The target was the Activator of Hsp90 ATPase homologue 1/2-like C-terminal domain-containing protein.

Target sequence: MENTQNPPAEIDTDAFVVRRTIRIAAPREKVWRTVTEPELVSQWFGRITLEGTGAGAVGTIGWPGERRVPIRVETFVPTTEVSYRWCNEEGPLSETVDDERATVFTFTLEDAPGGTQLTVVETGFGGTSDPQQMMADHRGGWDAELDKLVALLERGA

Starting nanobody, numbered sequentially along the chain: QVQLVESGGGLVQAGGSLRLSCAVSGRFTEGLRFGWFRQAPGKEREFVATIRGSGTTTLYADSVKGRFTISRDTAKNMVFLQMNSLKIEDTALYYCAVPPSLFGRGLSIASEFAYWGQGTQVTVSS

This is the structural model for those sequences.
């Protein structure tokens, strides 16, 4: 019996990108809702609140016991692709996303046998104050958080 | 899914030195942020030091700045706290801790940390 564990996230140092592709045994529409609807995102990722829907929606996200950071939905192609822009710099943050210090993470969904393939690509680390540090942090983050997404969706089928 | 085991505590005379270790195991250890906290009898748990996973950013409580150094050996999955010029008020149970998210800050407030070791006792005598 083959191991069903998803592969870890990878850093592309030259492009300043963190990428991970995972397989989820759940329907594409359910995965889509779980990565886009604030209440569902909050169950596996940070607690997110948004004003508005779709591209241009703005708000904040944070984990219990941590400060909240600003976040904005950049692209929104129903059931296919959503991207979020956020700023994770240390020190004081503005109330809204600072585009010069922000990164963008994009979820892309594709049908796959028995479920859905989700790819995350996060870009923009080159504009941050410490790109190497932040890419290492976010590689670990995508490993941890996407494993929670898989567990949530496969448990809750 | 992270386990933390502190060691290296003990009895030491004021002015002495001691090095605490935190063995880190579990998934996703490369990007973790680590904090050292301490709790003296009858007091609240207080921040001592924090380090990001790459080791380039550290933060210290004012009371230990210049005397304590946090460091990490990523290859061995170890975090250290070198404590020099120890004072009686440094007596406490010392904890290694990790925040709930690798994306978050988890810098200096105990409530920002989710995973804790059992602690190692440091006793400074005159």
């Amino acid at each position: 019996m083959e191991n069903t564990q998803n592969p870890p996230a990878e850093i592309d140092t030259d492009a300043f990108v963190v990428r991970r592709t995972i397989r989820i045994a759940a329907p594409r529409e359910k995965v889509w809702r779980t990565v886009t609807e604030p209440e569902l995102v909050s169950q596996w990722f940070g607690r997110i609140t948004l004003e508005g829907t779709g591209a241009g929606a703005v708000g904040t996200i944070g984990w219990p016991g941590e400060r909240r950071v600003p976040i904005r939905v950049e692209t929104f192609v129903p059931t296919t692709e959503v991207s979020y822009r956020w700023c994770n710099e240390e020190g004081p943050l503005s109330e809204t996303v600072d585009d010069e210090r922000a990164t963008v993470f994009t979820f892309t969904l594709e049908d796959a046998p028995g479920g859905t393939q989700l790819t995350v690509v996060e870009t923009g680390f080159g504009g941050t104050s410490d790109p190497q540090q932040m890419m290492a942090d976010h590689r670990g983050g995508w490993d941890a958080e996407l494993d929670k997404l898989v567990a949530l969706l496969e448990r809750g089928a | 899914q992270v386990q933390l085991v502190e060691s290296g505590g003990g009895l030491v005379q004021a002015g002495g030195s001691l090095r605490l270790s935190c063995a880190v195991s579990g998934r996703f250890t490369e990007g973790l942020r680590f904090g050292w906290f301490r709790q003296a009898p009858g007091k609240e748990r207080e921040f001592v030091a924090t380090i990001r996973g790459s080791g380039t950013t550290t933060l210290y409580a004012d009371s230990v700045k210049g005397r304590f150094t946090i460091s990490r050996d990523t290859a061995k999955n170890m975090v250290f706290l070198q404590m020099n010029s120890l004072k009686i008020e440094d007596t406490a149970l010392y904890y290694c801790a990790v925040p709930p998210s690798l994306f978050g800050r988890g810098l200096s407030i105990a409530s920002e940390f989710a995973y804790w070791g059992q602690g190692t006792q440091v006793t400074v005598s005159s």

Nothing was measured in the lab, so every structure and every effect described here is a computed prediction.

The first candidate put alanine in place of the binder's Pro100, in CDR3. The starting design had no reliable docking arrangement, so the proline had no assignable contacts. The predicted outcome for engagement of the target was an improvement. Ala100 made a backbone hydrogen bond to the target's Glu66, perhaps because removing the proline ring freed the backbone NH and relaxed the loop. This design became the reference, the best so far and the base for further replacements.

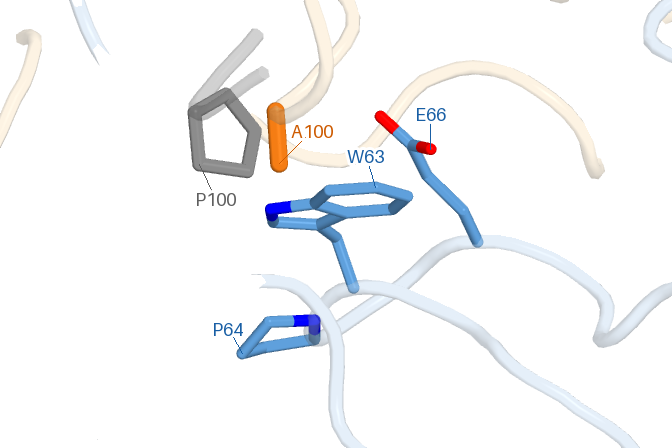
Alanine in place of Pro100 near target Trp63, Pro64 and Glu66, with the old side chain gray, the new one orange and target residues blue. Throughout, dashed lines are the polar contacts of just the one model drawn; some don't hold up in repeat predictions, and the text doesn't count them.

Next came lysine in place of Arg105 and phenylalanine in place of Leu107. The arginine had rested against the target's Val69 and Asn88, while the leucine lay against target Glu90 and bonded to it through the backbone. The pair weakened predicted binding and was dropped. Lys105 kept the packing, but Phe107 only grazed Glu90, and the backbone bonds from binder positions 107 and 108 disappeared. That loss may explain the result, though either replacement could have caused it.

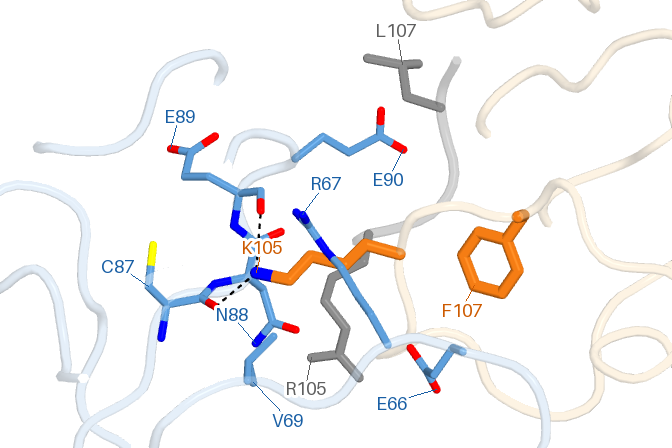
Lysine in place of Arg105 and phenylalanine in place of Leu107, with target residues including Val69, Asn88 and Glu90.

Another candidate had tyrosine in place of Arg52, a CDR2 residue that touched and hydrogen-bonded to Gln133 on a target helix. With this replacement, the target was expected to be held more weakly. No dependable complex emerged. A rigid, neutral ring may be a poor substitute for a flexible cation so near the target's acidic Asp137.

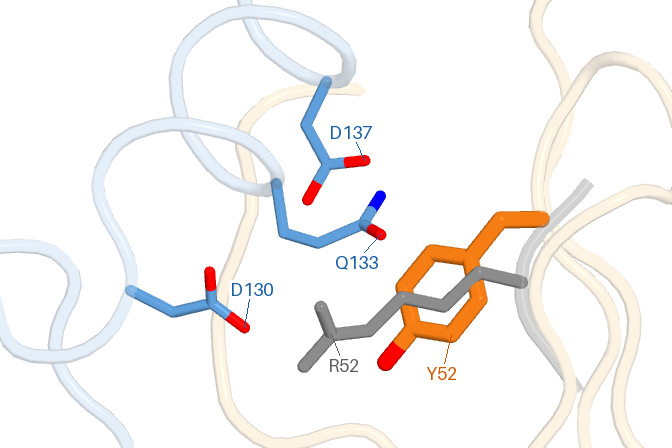
Tyrosine in place of Arg52, with target Asp130, Gln133 and Asp137.

Histidine was then tried in place of Pro99, which only brushed the target's Glu66. This variant's modelled binding was far weaker than that of the reference. It could not be placed on the target with confidence, and the proline's slight contact did not explain so large a loss.

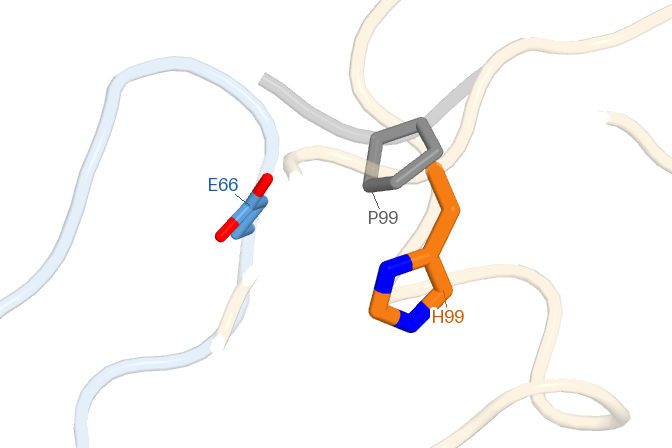
Histidine in place of Pro99, overlaid on the reference pose beside target Glu66.

The following candidate combined serine in place of Arg33 with tyrosine in place of Ser101. Arg33, in CDR1, had formed a salt bridge with target Asp137. Ser101 had sat against target Trp63 and made a backbone hydrogen bond to Glu66. The predicted outcome was a large loss, with no reliable binding geometry. Removing the charge pair or crowding Trp63 could each have been responsible.

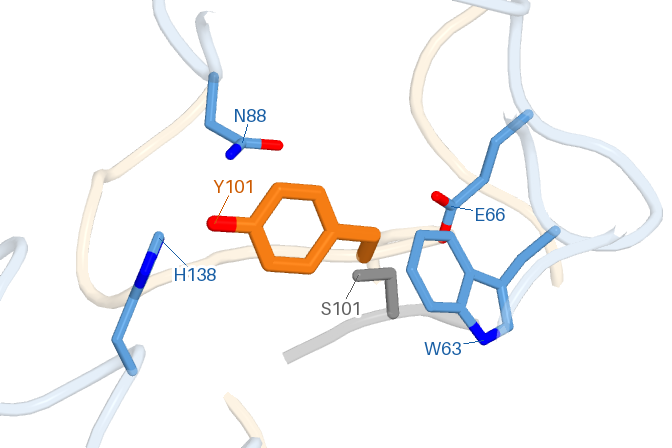
Tyrosine in place of Ser101, overlaid on the reference pose with target Trp63, Glu66, Asn88 and His138.

Methionine in place of Arg52 came together with glutamate in place of Ala114. The arginine had bonded to target Gln133, and the alanine had lightly touched target Pro64, Gly65 and Glu66. These replacements greatly weakened computed binding, and the complex again became uncertain. Methionine lacks arginine's hydrogen-bonding group, and the glutamate may have been repelled by Glu66, but their effects could not be separated.

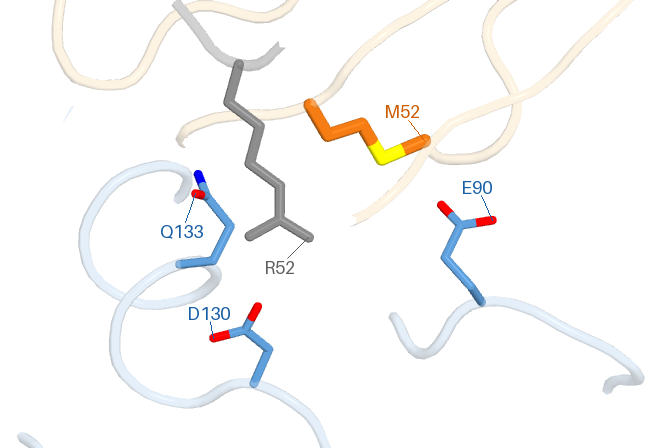
Methionine in place of Arg52, with target Glu90, Asp130 and Gln133.

Then came glutamate in place of Ser111, which had only skimmed the target loop at Gly65, Glu66 and Arg67. With it, the target was predicted to be held more tightly. Glu111 lay along Arg67 and joined it in a backbone-to-backbone hydrogen bond. The longer, acidic side chain probably suited that basic neighbor, although no salt bridge appeared between them. The binder's Glu112 now sat near the like-charged Glu66, yet this design became the reference.

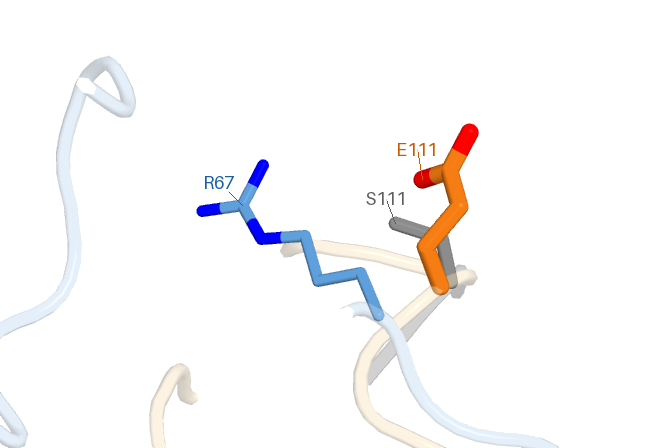
Glutamate in place of Ser111, with target Arg67.

The next candidate placed lysines at both Arg105 and Gly106. Arg105 had contacted target Val69 and Asn88 and bonded to the backbone of Glu89, while sitting near the like-charged Arg67. Gly106 had made marginal contact with Glu90. This variant's predicted binding was far weaker than the reference's. Lys105 moved to a salt bridge with Glu66, Lys106 pressed against Glu90, and the binder's Gly104 gained a backbone bond to target His138. However, binder Leu107 and Ser108 lost their hydrogen bonds to Glu90, which suggested that the new contacts came at the cost of the loop's fit.

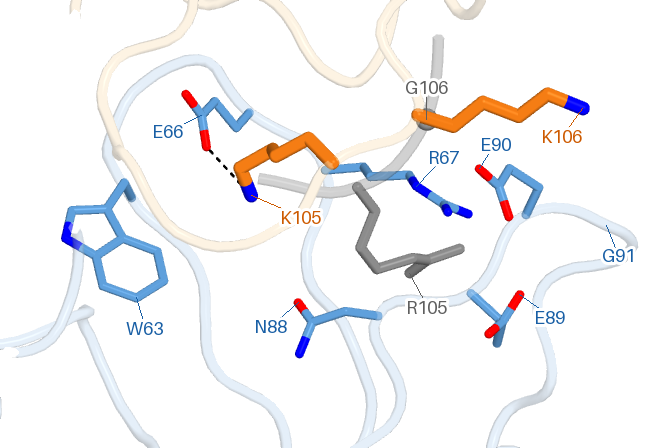
Lysines in place of Arg105 and Gly106, with target residues including Glu66, Asn88 and Glu90.

Asparagines were then put in place of Ser101 and Glu112. The serine had leaned on target Trp63, and the glutamate had lain against Arg67 in a salt bridge, close to Glu66. The computed outcome for engagement was a large loss. Asn101 kept the Trp63 contact and added a backbone bond to Glu66, but Asn112 hardly reached the target. Binder Leu102 also lost contact with target Gly141, while Ser108 lost a hydrogen bond to Glu90 and Ile109 its packing there. The missing salt bridge was a plausible cause, though this pair did not isolate it.

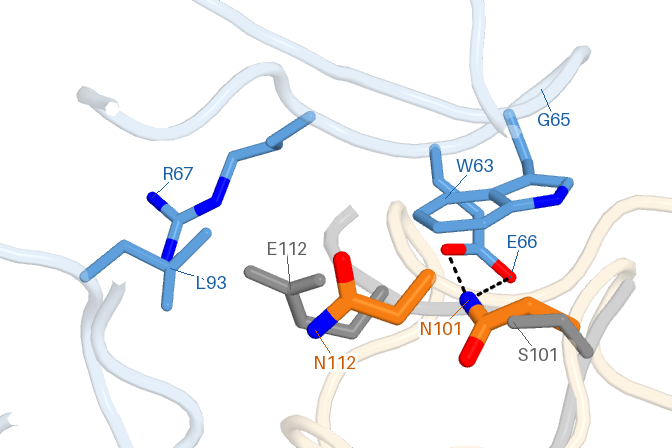
Asparagines in place of Ser101 and Glu112, with target residues including Trp63, Glu66 and Arg67.

Serine in place of Gly55 was paired with tryptophan in place of Leu107. The CDR2 glycine had no lasting target contact, and the leucine had made a backbone bond to Glu90. The pair strengthened predicted binding, and both were carried into the new reference. Ser55 brushed target Gln133, and Trp107 preserved the backbone bond, so position 107 could accommodate a large ring. These small contact changes did not explain the gain or show which replacement supplied it.

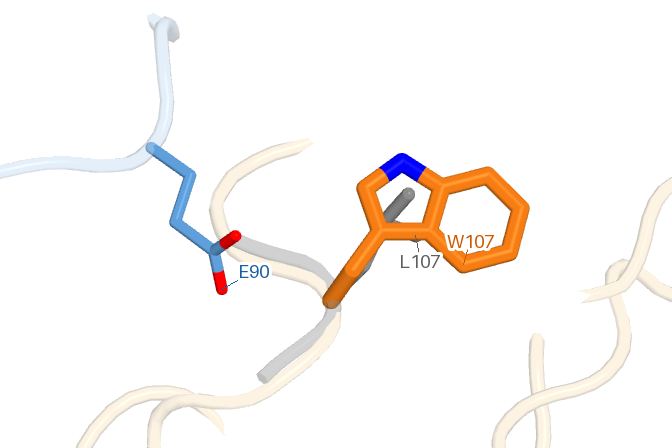
Tryptophan in place of Leu107, with target Glu90.

Aspartate followed in place of Glu112, the residue that lay against target Arg67 in a salt bridge while approaching Glu66. Once it was adopted, the target was expected to be held more tightly, making this the reference. Asp112 kept the salt bridge, and its nearby like charge was now Glu90 instead of Glu66. Binder Gly104 also gained a backbone bond to target His138. The shorter side chain may have let the loop settle better without giving up the charge pair.

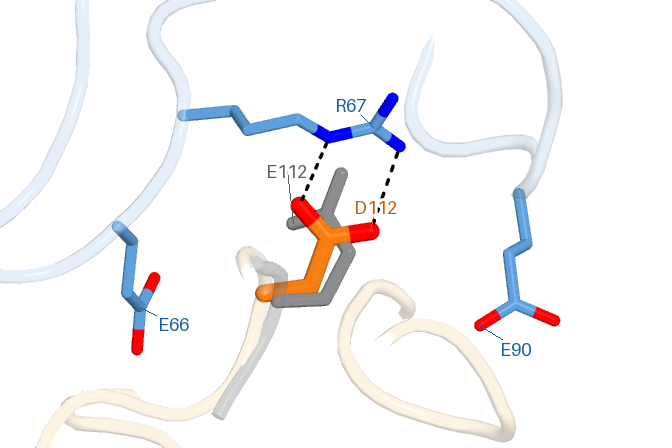
Aspartate in place of Glu112, with target Glu66, Arg67 and Glu90.

Another candidate carried glycine in place of Ser101, which rested on target Trp63. Its modelled binding was weaker than that of the reference. Gly101 made a backbone bond to Glu66 and binder Ala114 gained contact with Gly65, but the Trp63 packing vanished. So did binder Leu102's contact with Gly140 and Gly104's bond to His138. Serine's small side chain probably helped seat this stretch of CDR3.

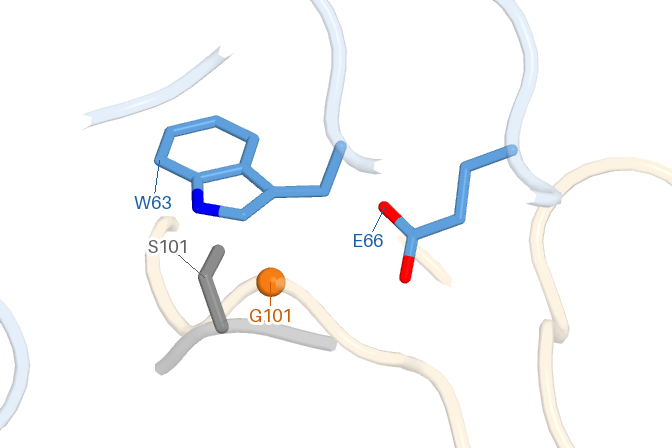
Glycine in place of Ser101, with target Trp63 and Glu66.

Valine was tried in place of Ala114, which sat against target Glu66. The predicted outcome was a loss. Val114 touched both Gly65 and Glu66, and binder Ala100 and Ser101 added contacts with Glu66. Yet the backbone bonds from Gly104 to target His138 and from Glu111 to target Arg67 were gone. The branched side chain may have nudged the loop out of position.

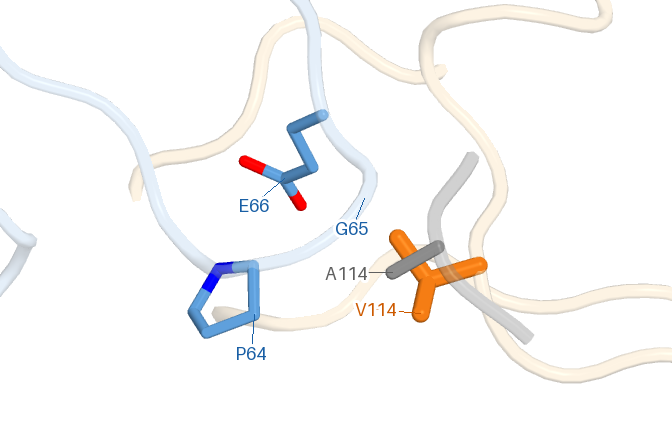
Valine in place of Ala114, with target Pro64, Gly65 and Glu66.

Next was arginine in place of Pro99, which still only grazed target Glu66. This left computed binding about unchanged, and the reference stayed. Arg99 formed a salt bridge with Glu66, binder Arg105 and Gly106 gained backbone bonds to Asn88 and Glu90, and Ala114 reached Gly65. Proline was therefore not essential, and a flexible side chain may have fitted where histidine's ring did not. Why the extra contacts brought no benefit was unclear.

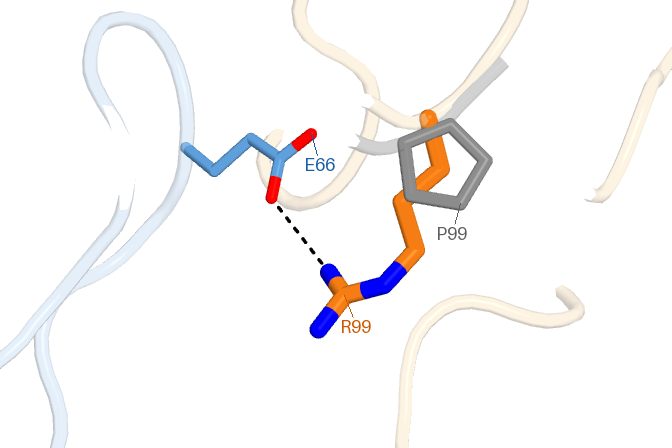
Arginine in place of Pro99, with target Glu66.

Leucine then went in place of Phe103, which occupied a largely aromatic target pocket lined by Phe45, Trp63, Trp86, His138, Gly141, Trp142 and Glu145. With leucine, the target was predicted to be held about equally tightly, so phenylalanine stayed. Leu103 touched the same residues and added a backbone bond to Asn88. Nearby, binder Ser101 gained a hydrogen bond to Glu145, while Gly104 and Arg105 lost theirs to His138 and Asn88. Hydrophobic filling seemed to matter more than an aromatic ring.

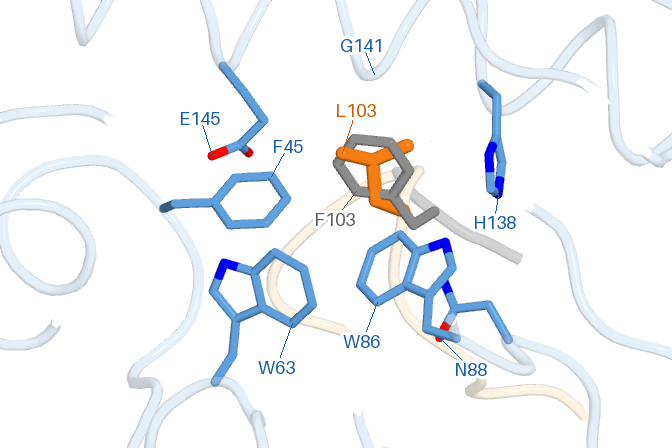
Leucine in place of Phe103, with target residues including Phe45, Trp63, Trp86 and His138.

A further candidate had isoleucine in place of Phe113, which made only glancing contact with target Gly65 and Glu66. Its predicted binding was far weaker than the reference's. Ile113 just reached Gly65. Despite some new contacts from binder Ser101 and Arg105, Gly104 lost its bond to His138, Trp107 its backbone bond to Glu90, and Ile109 its packing against Arg67. Such scattered losses suggested that Phe113 supported the shape of CDR3 from within.

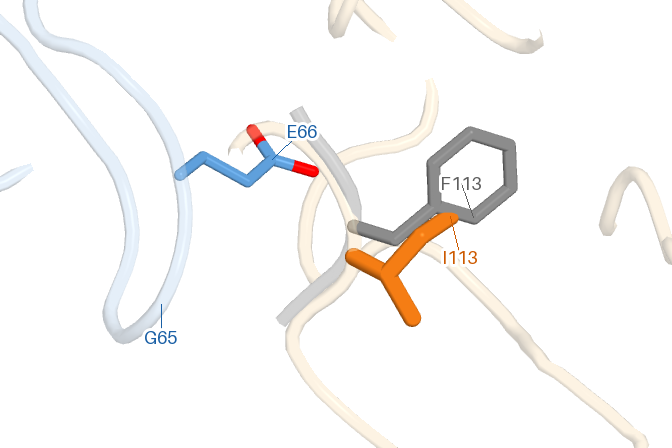
Isoleucine in place of Phe113, with target Gly65 and Glu66.

Lysine was tested in place of Arg33, the salt-bridge partner of target Asp137. The computed outcome for engagement was essentially no change, and arginine was retained. Lys33 made only slight contact with Asp137, so the bridge itself appeared dispensable, perhaps because a positive charge remained nearby.

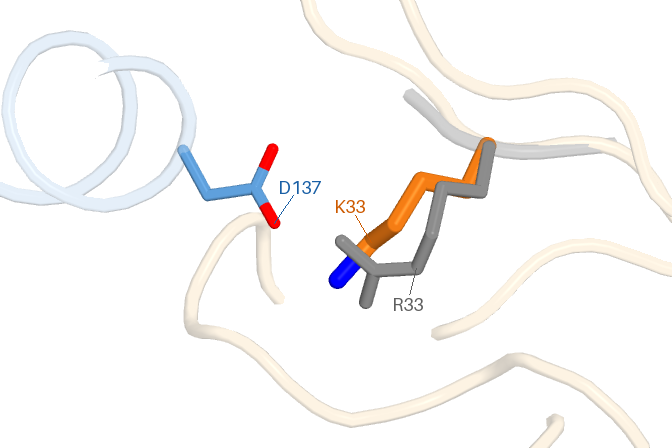
Lysine in place of Arg33, with target Asp137.

Asparagine was also tried alone in place of Asp112, which paired with target Arg67 and sat near Glu90. It greatly weakened predicted binding and was not kept. Asn112 still touched Arg67 and hydrogen-bonded to it, but the salt bridge was gone, as was binder Ile109's backbone bond to Glu90. Since the two side chains are nearly the same size, the negative charge was probably what mattered.

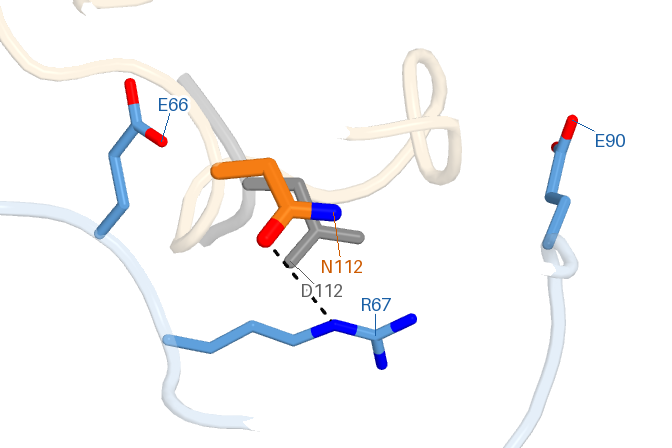
Asparagine in place of Asp112, with target Glu66, Arg67 and Glu90.

The best design overall carried Ser55, Ala100, Trp107, Glu111 and Asp112. It had a confidently modelled interface and far stronger predicted binding than the start.

Final sequence: QVQLVESGGGLVQAGGSLRLSCAVSGRFTEGLRFGWFRQAPGKEREFVATIRGSSTTTLYADSVKGRFTISRDTAKNMVFLQMNSLKIEDTALYYCAVPASLFGRGWSIAEDFAYWGQGTQVTVSS

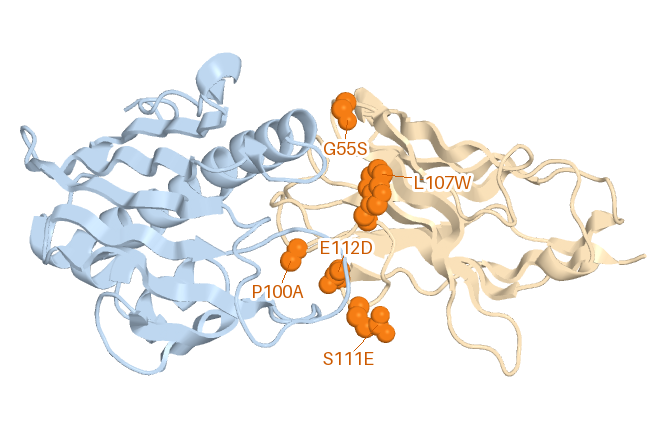
The whole final complex, with the target pale blue, the binder pale orange and side chains that differ from the start as orange spheres.

For this target, the predictions favored an interface carried mainly by CDR3. Binder position 103 suited a sizeable hydrophobe, phenylalanine or leucine, in the pocket around target Trp63, Trp86 and Trp142, with Leu102 lying over target Gly140 and Gly141. Small side chains, Ala100 and Ser101, fitted against target Trp63. Target Arg67 was best met by glutamate at binder position 111 and especially by an acid at 112, preferably aspartate. Binder residues 107 to 109 gripped target Glu90 largely through their backbone, with Arg105 beside target Val69 and Asn88. Outside CDR3, the models favored arginine at 52 and accepted arginine or lysine at 33, both facing target Asp137.

The predictions argued against neutralizing position 112, putting proline at 100, glycine at 101, histidine at 99 or tyrosine at 52, enlarging Ala114, or swapping Phe113 for isoleucine. Extra contacts were not enough when they came at the expense of the loop's hydrogen bonds to target Glu90, His138 and Arg67.